# Replacements in an antibody Fv against a glutaredoxin

An exposed tyrosine sits just ahead of the Cys-Pro-Phe-Cys motif of the target, a eukaryotic glutaredoxin, and both chains of the starting antibody reach toward it.

Target: MALLKAKEIVDSNAVVVFSKSYCPFCSKVKKLLAELGASFRAVELDVEGDGSEIQAALAEWTGQRTVPNVFIGGKHIGGCDATTGIHKEGKLVPLLTEAGAVA

Starting Fv: VH: EVQLVESGGALVQPGRSLRLSCAASGFTFSDNFMHWVRQAPGKGLEWVSGISDDGGNKGYADSVKGRFTISRDNAKNSLYLQVNSLRAEDTALYYCVKVNADYDPDSGEYFNFDYWGQGTLVTVSS VL: DIVMTQFPLSLPVTPGEPASISCRSSQSLLQDNGTSVLDWYLQKPGQSPQLLIYLASNRASGVPDRFSGSGSGTDFTLKISRVEAEDVGVYYCMQYDLKITFGQGTRLEIK

Co-folded model of the target and the binder:
């Protein structure tokens, strides 16, 4: 069941980026997280056999169908603009630290 | 002026391999996602593969996954497609395609295929 | 996979007359921000495809205003208000919500 799978992935990883391998804005978020030294799990929905079901489940669960779809410490952050926005506010690194994604 | 020039297409027997190349100019190649799209003779367009600007992310259509490998060399402004275990259904004109990606506060993030090369023909015949 | 179905597959048109091409997706392409991730491409005879319309309704740079796109979700339409000889070719819709798939193409011809 795709919803249970999505929730399990989110619960078992400090940071999750639901992504598509062809998506430039997904790449931007991953690069930002990597620059900050964060550990994260990327789930490439275009590669996953059940990617369509996972995307639909994320939309129903979070209200967000688009990728990147970012979770930190189990909390739904949003997309690229949301993630970069909280970084500009100085709030991203503290969230990553609380989640145990950065040392 | 954006230019995309494909090469490496040939007539080959089933089971053989080719390496397709695309030479890019007129834009900052290393800032752009690139794709391959193919078109069988007399048929429609079929997406084949895409690669991120730094080469860290790659995607493939189910019909080619495991057989084709996309790569890029940003120092040479070049995109590649290694096509292995070729089948008759892989016969097509292979286009090198540039992504345009942008953000608009009203529309959000979007992308499209703004420039296409002339294509390189792969023919797989026994 | 999301299947894109175009109608008609062949469209003979008298110059100066309007043309209308339909595209239907097997599932909604509507995003949470109200846009649909559906583009239109034109492939003129002997040429590579070129972008006409992005996000269902936005004309790409240099595309004449006789071309317009409309629709949302699963049903989309490309209209040409007055067909000119240079408009001959095959029109493809494309979705990029999950993976990337094209419609079969609609061949527009001058009769």
């Amino acid at each position: 069941m795709a919803l249970l799978k999505a929730k399990e992935i989110v619960d078992s990883n400090a940071v999750v980026v639901f992504s598509k391998s062809y998506c430039p804005f997904c790449s931007k978020v991953k690069k930002l997280l990597a620059e900050l030294g964060a550990s994260f799990r990327a789930v490439e929905l275009d590669v996953e056999g059940d990617g369509s079901e996972i995307q639909a489940a994320l939309a129903e669960w979070t209200g967000q169908r688009t990728v990147p779809n970012v979770f930190i410490g189990g909390k739904h952050i949003g997309g690229c603009d949301a993630t970069t926005g909280i970084h500009k506010e100085g709030k991203l690194v503290p969230l990553l630290t609380e989640a145990g994604a950065v040392a | 002026e954006v230019q995309l020039v494909e090469s490496g297409g040939a007539l080959v027997q089933p089971g053989r391999s080719l390496r397709l190349s695309c030479a890019a100019s007129g834009f900052t190649f290393s800032d752009n996602f690139m794709h391959w799209v193919r078109q069988a003779p007399g048929k429609g367009l079929e997406w084949v593969s895409g690669i991120s600007d730094d080469g860290g992310n790659k995607g493939y259509a189910d019909s080619v996954k495991g057989r084709f490998t996309i790569s890029r060399d940003n120092a040479k402004n070049s995109l590649y497609l290694q096509v292995n275990s070729l089948r008759a259904e892989d016969t097509a004109l292979y286009y090198c395609v540039k992504v345009n990606a942008d953000y608009d506060p009203d529309s959000g993030e979007y992308f499209n295929f703004d420039y296409w090369g002339q294509g390189t023909l792969v023919t797989v015949s026994s | 996979d999301i299947v894109m179905t175009q109608f008609p597959l062949s469209l003979p048109v008298t110059p100066g007359e309007p043309a209308s091409i339909s595209c239907r997706s097997s599932q909604s392409l509507l995003q949470d921000n109200g846009t649909s991730v559906l583009d239109w491409y034109l492939q003129k005879p002997g040429q590579s495809p070129q972008l006409l319309i992005y996000l269902a309704s936005n004309r790409a740079s240099g595309v004449p205003d006789r071309f317009s796109g409309s629709g949302s979700g699963t049903d989309f339409t490309l209209k040409i208000s007055r067909v000119e000889a240079e408009d001959v070719g095959v029109y493809y819709c494309m979705q990029y919500d999950l993976k990337i798939t094209f419609g079969q193409g609609t061949r527009l011809e001058i009769k």

All structures and binding effects here come from computer modelling, with nothing measured. Numbering is sequential along each chain; antibody residues carry VH or VL, and unprefixed residues are the target's.

The tyrosine is Tyr22. VH Phe33 and VH Phe111 pack against it and Pro24, while CDR-L3 hydrogen-bonds to it through backbone. Each mutant is made from, and compared with, the template, meaning the best design so far.

## VH F111L and VL L98G

VH Phe111 in CDR-H3 lies against Tyr22 and Pro24, and VL Leu98 in CDR-L3 against Ser52. Predicted binding is far weaker when both shrink. The mutant has no reliable pose; lost nonpolar surface is a plausible cause, at either position or both.

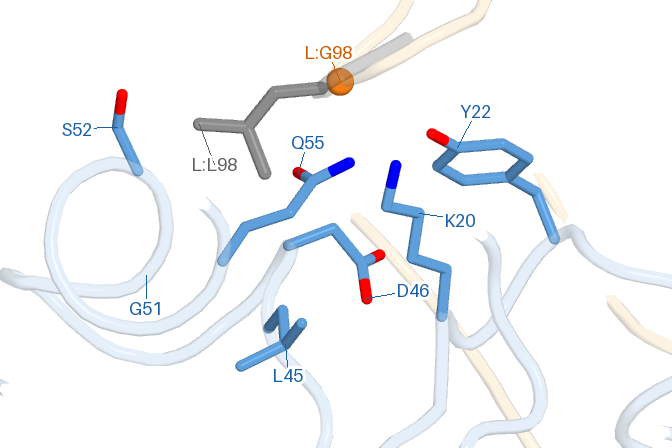
VL L98G overlaid on the template's pose near Tyr22, Asp46 and Ser52, with the old side chain gray, the new orange and target residues blue. Here and below, any dashes link polar atoms that lie close in one sampled model; the text follows the consensus of the predictions, so the two can differ.

## VL L30G and VL K99R

VL Leu30 in CDR-L1 grazes Arg65. VL Lys99 packs against Asp46 and makes a backbone hydrogen bond to Tyr22. Computed binding goes up, and this mutant becomes the template. Contacts are essentially unchanged and leave the gain unexplained, although arginine preserves a positive charge beside Asp46.

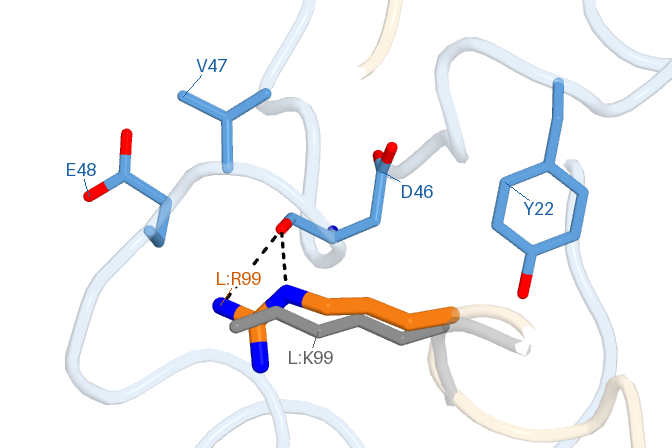
VL K99R with Tyr22, Asp46 and Glu48.

## VH E109L and VL R99H

VH Glu109 rests on Phe25, close to the like charge of Asp81, while VL Arg99 lies against Asp46. The pair is strongly disfavored by the calculation. No dependable pose emerges. Leucine removes a possible repulsion, but also a polar tip, and histidine gives up arginine's reach and most of its charge.

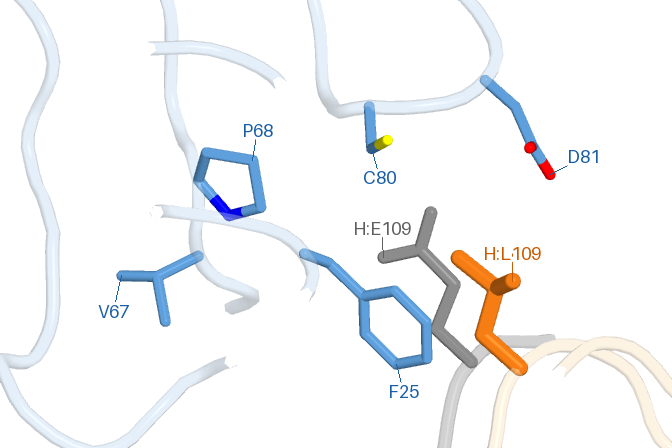
VH E109L with Phe25, Cys80 and Asp81.

## VH E109Q and VL D97H

VH Glu109, on Phe25, turns into a neutral amide. VL Asp97, replaced alongside it, forms salt bridges with Lys20 and Arg65 and a hydrogen bond with Gln55. Predicted affinity decreases sharply, and the pose becomes uncertain. Histidine cannot supply those salt bridges, a likely cost, though the glutamine may contribute.

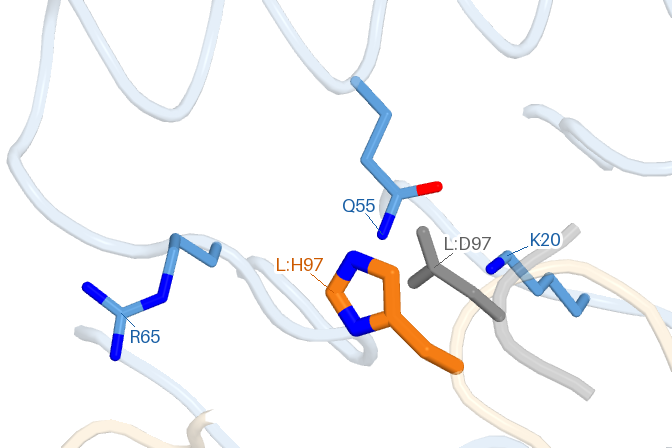
VL D97H with Lys20, Gln55 and Arg65.

## VH D102V and VH E109L

Both acids belong to CDR-H3, where VH Asp102 brushes Phe25 and VH Glu109 packs against it. Computed binding goes down steeply, leaving no trustworthy pose. Nonpolar side chains might seem to suit a phenylalanine, but these acids may help shape the loop or keep it solvated.

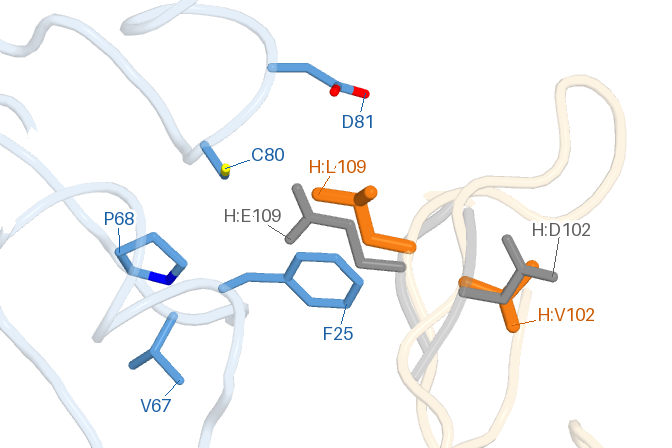
VH D102V and VH E109L with Phe25 and Asp81.

## VH G59S

VH Gly59 in CDR-H2 makes only slight contact with Ser21. Serine is predicted to stabilize the complex and is carried forward. It lightly touches Ser21, Tyr22 and Asp46, while VH Asn57 loses a hydrogen bond to Glu44. A small polar side chain may fill spare room or steady the backbone.

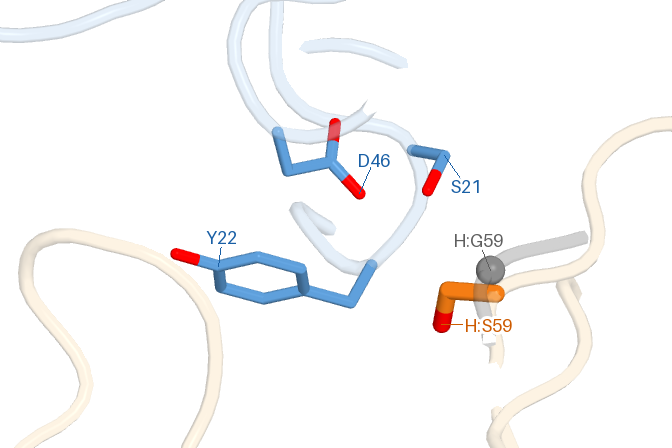
VH G59S with Ser21, Tyr22 and Asp46.

## VH N100Y and VL D32E

VH Asn100 has no persistent target contact. VL Asp32 packs against Gln64 and Arg65 and hydrogen-bonds to the backbone of Arg65 and Thr66. Predicted binding is stronger, so both replacements join the template.

VL Glu32 keeps the backbone bonds and adds a hydrogen bond to Thr66, and VH Glu109 gains one to the Asp81 backbone. The longer acid may reach better, but VH Tyr100, still without steady contact, could act indirectly.

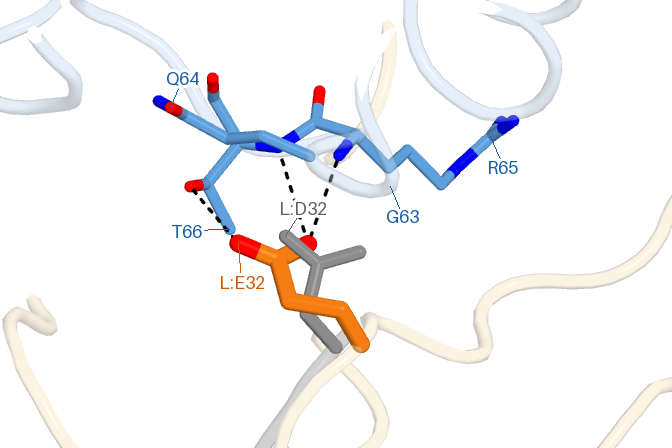
VL D32E with Gln64, Arg65 and Thr66.

## VL L98D

VL Leu98 now packs against Asp46 and Ser52. With aspartate, predicted affinity decreases. The new residue only skims Lys20, Tyr22 and Ser52. VL Asp97 loses its Lys20 salt bridge, and both it and VL Tyr96 lose backbone bonds to Tyr22. An extra acid near Asp46 probably unsettles the loop.

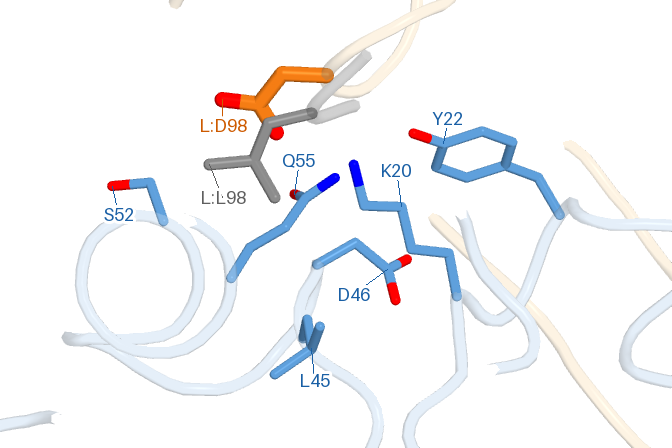
VL L98D with Lys20, Tyr22, Asp46 and Ser52.

## VL S28E

VL Ser28 in CDR-L1 is in marginal contact with Arg65. Computed binding stays about the same, and the template stands. Glutamate remains just as peripheral, apparently too distant for a salt bridge.

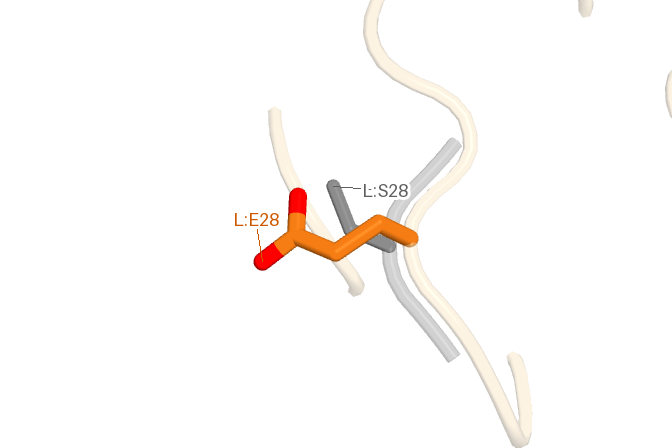
VL S28E, with no target residue near enough to draw.

## VH H35R

VH His35 in CDR-H1 lightly touches Tyr22. Arginine is predicted to destabilize the complex greatly. It gains a hydrogen bond to the Tyr22 backbone, but VH Asn57 stops packing against Ser21. Crowding a long, charged side chain into this spot may cost more than the bond returns.

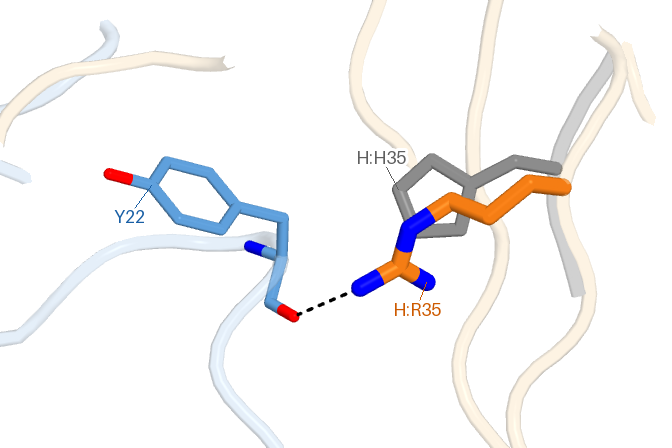
VH H35R with Tyr22.

## VL Y96R and VL R99E

Both CDR-L3 residues make backbone hydrogen bonds to Tyr22, and VL Arg99 now also packs against Asp46 and bonds to its backbone. Predicted binding is much weaker. VL Arg96 keeps its bond, but VL Glu99 loses Asp46 and scarcely reaches Tyr22, and VL Glu32 loses its Thr66 backbone bond. Repulsion from Asp46 is plausible, though losing the aromatic ring may also matter.

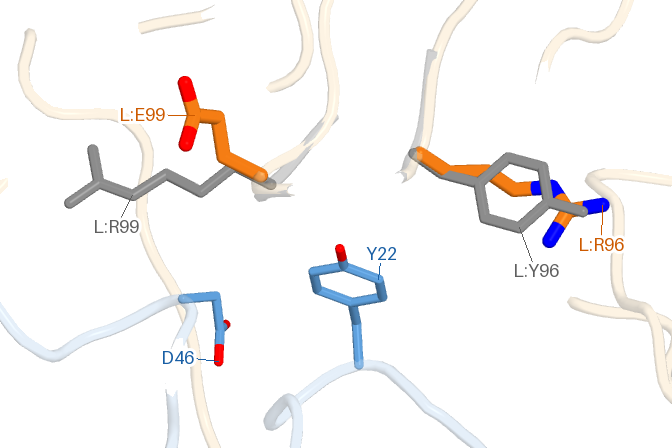
VL Y96R and VL R99E with Tyr22 and Asp46.

## VH V99E and VH E109Y

VH Val99 grazes Pro24; VH Glu109 contacts Phe25 and the Asp81 backbone. The mutant is disfavored by the calculation. VH Glu99 packs against Pro24, and VH Tyr109 adds packing on Cys80 and another hydrogen bond to Asp81. However, VH Phe111 loses Pro24 and VL Glu32 stops packing on Thr66, so the new contacts may displace better ones.

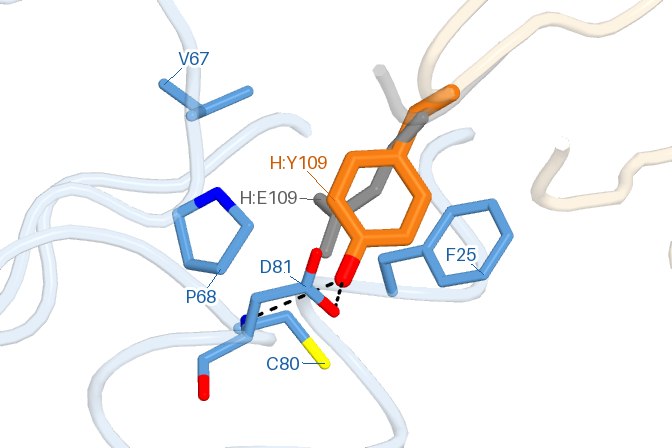
VH E109Y with Phe25, Cys80 and Asp81.

## VL L98D and VL I100V

VL Leu98 lies against Asp46 and Ser52, and VL Ile100 against Tyr22. Computed binding goes down a long way. Valine has no steady contact, and the Lys20 salt bridge and VL Tyr96 backbone bond again disappear. The drop exceeds that of VL L98D alone, suggesting that isoleucine's extra reach toward Tyr22 matters.

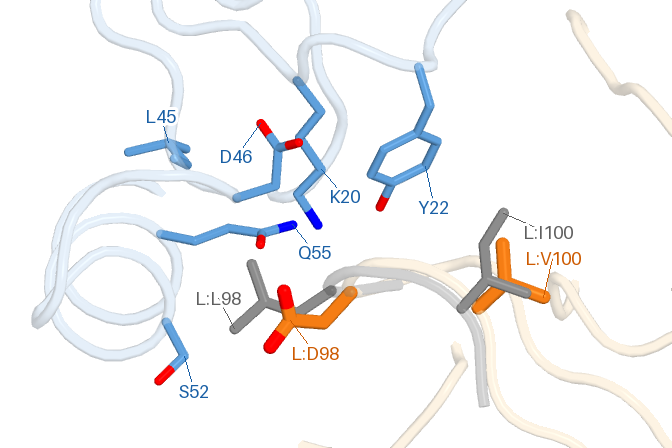
VL L98D and VL I100V with Lys20, Tyr22 and Asp46.

## VH S59T and VL G30H

VH Ser59 skims Ser21, Tyr22 and Asp46, and VL Gly30 skims Arg65. Predicted affinity is essentially unchanged, so neither replacement is kept. Threonine packs against Tyr22 and hydrogen-bonds to Asp46, while histidine stays peripheral. VL Glu32 loses its Thr66 backbone bond, perhaps offsetting those gains.

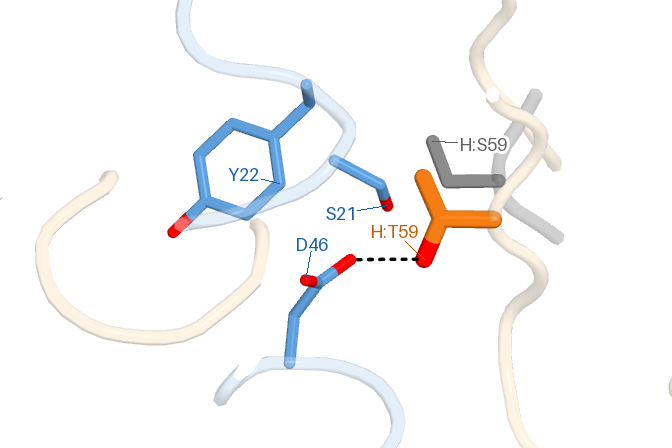
VH S59T with Ser21, Tyr22 and Asp46.

## VL Y96V

VL Tyr96 meets Tyr22 through a backbone hydrogen bond. Predicted binding is weaker with valine. That bond survives, but VL Glu32 loses its bond to the Thr66 backbone, as in the mutant carrying VL Y96R. The ring may therefore support neighboring CDR-L1.

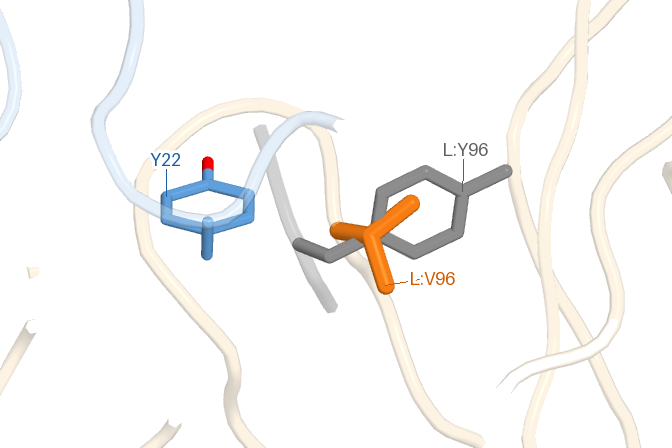
VL Y96V with Tyr22.

## VL Q27E and VL G30L

VL Gln27 brushes Ser52 and Arg65, and VL Gly30, here returning to leucine, brushes Arg65. The pair is favored by the calculation and becomes the template. VL Glu27 only grazes Ser52, leucine stays marginal, and VH Asn57 regains its hydrogen bond to Glu44. The local contacts offer no clear explanation.

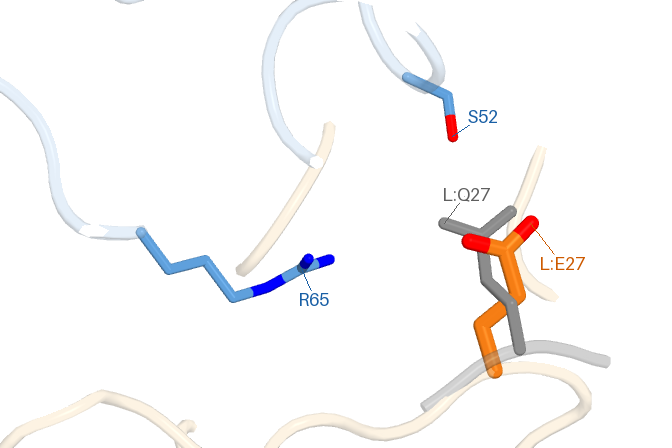
VL Q27E with Ser52 and Arg65.

## VH F111K and VL L98W

VH Phe111 covers Tyr22 and Pro24, and VL Leu98 now fits against Leu45, Asp46 and Ser52. Predicted affinity decreases drastically, with no credible pose. Lysine puts charge on a nonpolar patch and tryptophan may be too bulky; either could be responsible.

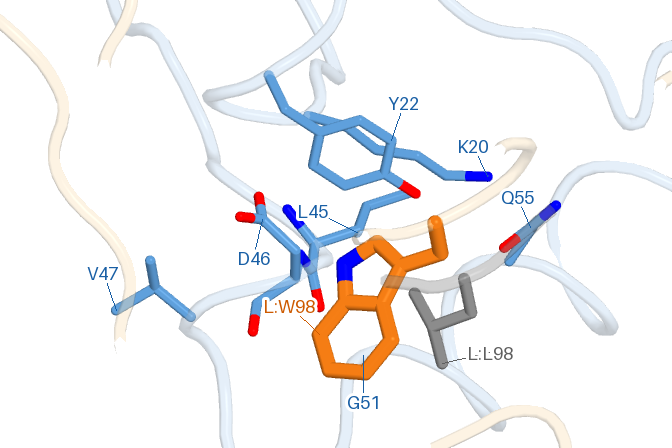
VL L98W overlaid on the template's pose near Leu45, Asp46 and Gly51.

## The final design

The best design is the template that acquired VL Q27E. It also carries VH G59S, VH N100Y, VL D32E and VL K99R, with VL Leu30 restored. Its modelled interface is confident, and its predicted binding is far stronger than at the start.

Final Fv: VH: EVQLVESGGALVQPGRSLRLSCAASGFTFSDNFMHWVRQAPGKGLEWVSGISDDGGNKSYADSVKGRFTISRDNAKNSLYLQVNSLRAEDTALYYCVKVYADYDPDSGEYFNFDYWGQGTLVTVSS VL: DIVMTQFPLSLPVTPGEPASISCRSSESLLQENGTSVLDWYLQKPGQSPQLLIYLASNRASGVPDRFSGSGSGTDFTLKISRVEAEDVGVYYCMQYDLRITFGQGTRLEIK

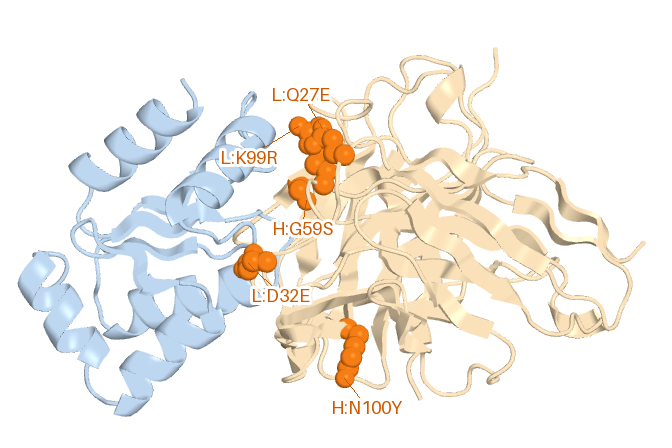
The final complex, target pale blue and antibody pale orange, with side chains that differ from the start as orange spheres.

## What this target wants from a binder

The predictions favor nonpolar cover around Tyr22 and Pro24, supplied by VH Phe33, VH Phe111 and VL Ile100, with CDR-L3 backbone bonded to Tyr22. They favor an acid at VL 97 for Lys20 and Arg65, leucine at VL 98, and a long basic residue at VL 99 beside Asp46. Tyrosine suits VL 96, and a small hydroxyl-bearing residue suits VH 59.

Around this core, VL Glu32 bonds to the Arg65–Thr66 backbone, VH Glu109 spans Phe25 and Asp81, and VH Asp53 pairs with Lys31. Several of these preferences rest on paired replacements or modelled contacts alone.

The calculations argue against acids facing Asp46, arginine at VH 35, and trimming the side chains around Tyr22. An added hydrogen bond is no guarantee of stronger predicted binding, especially when established contacts are lost with it.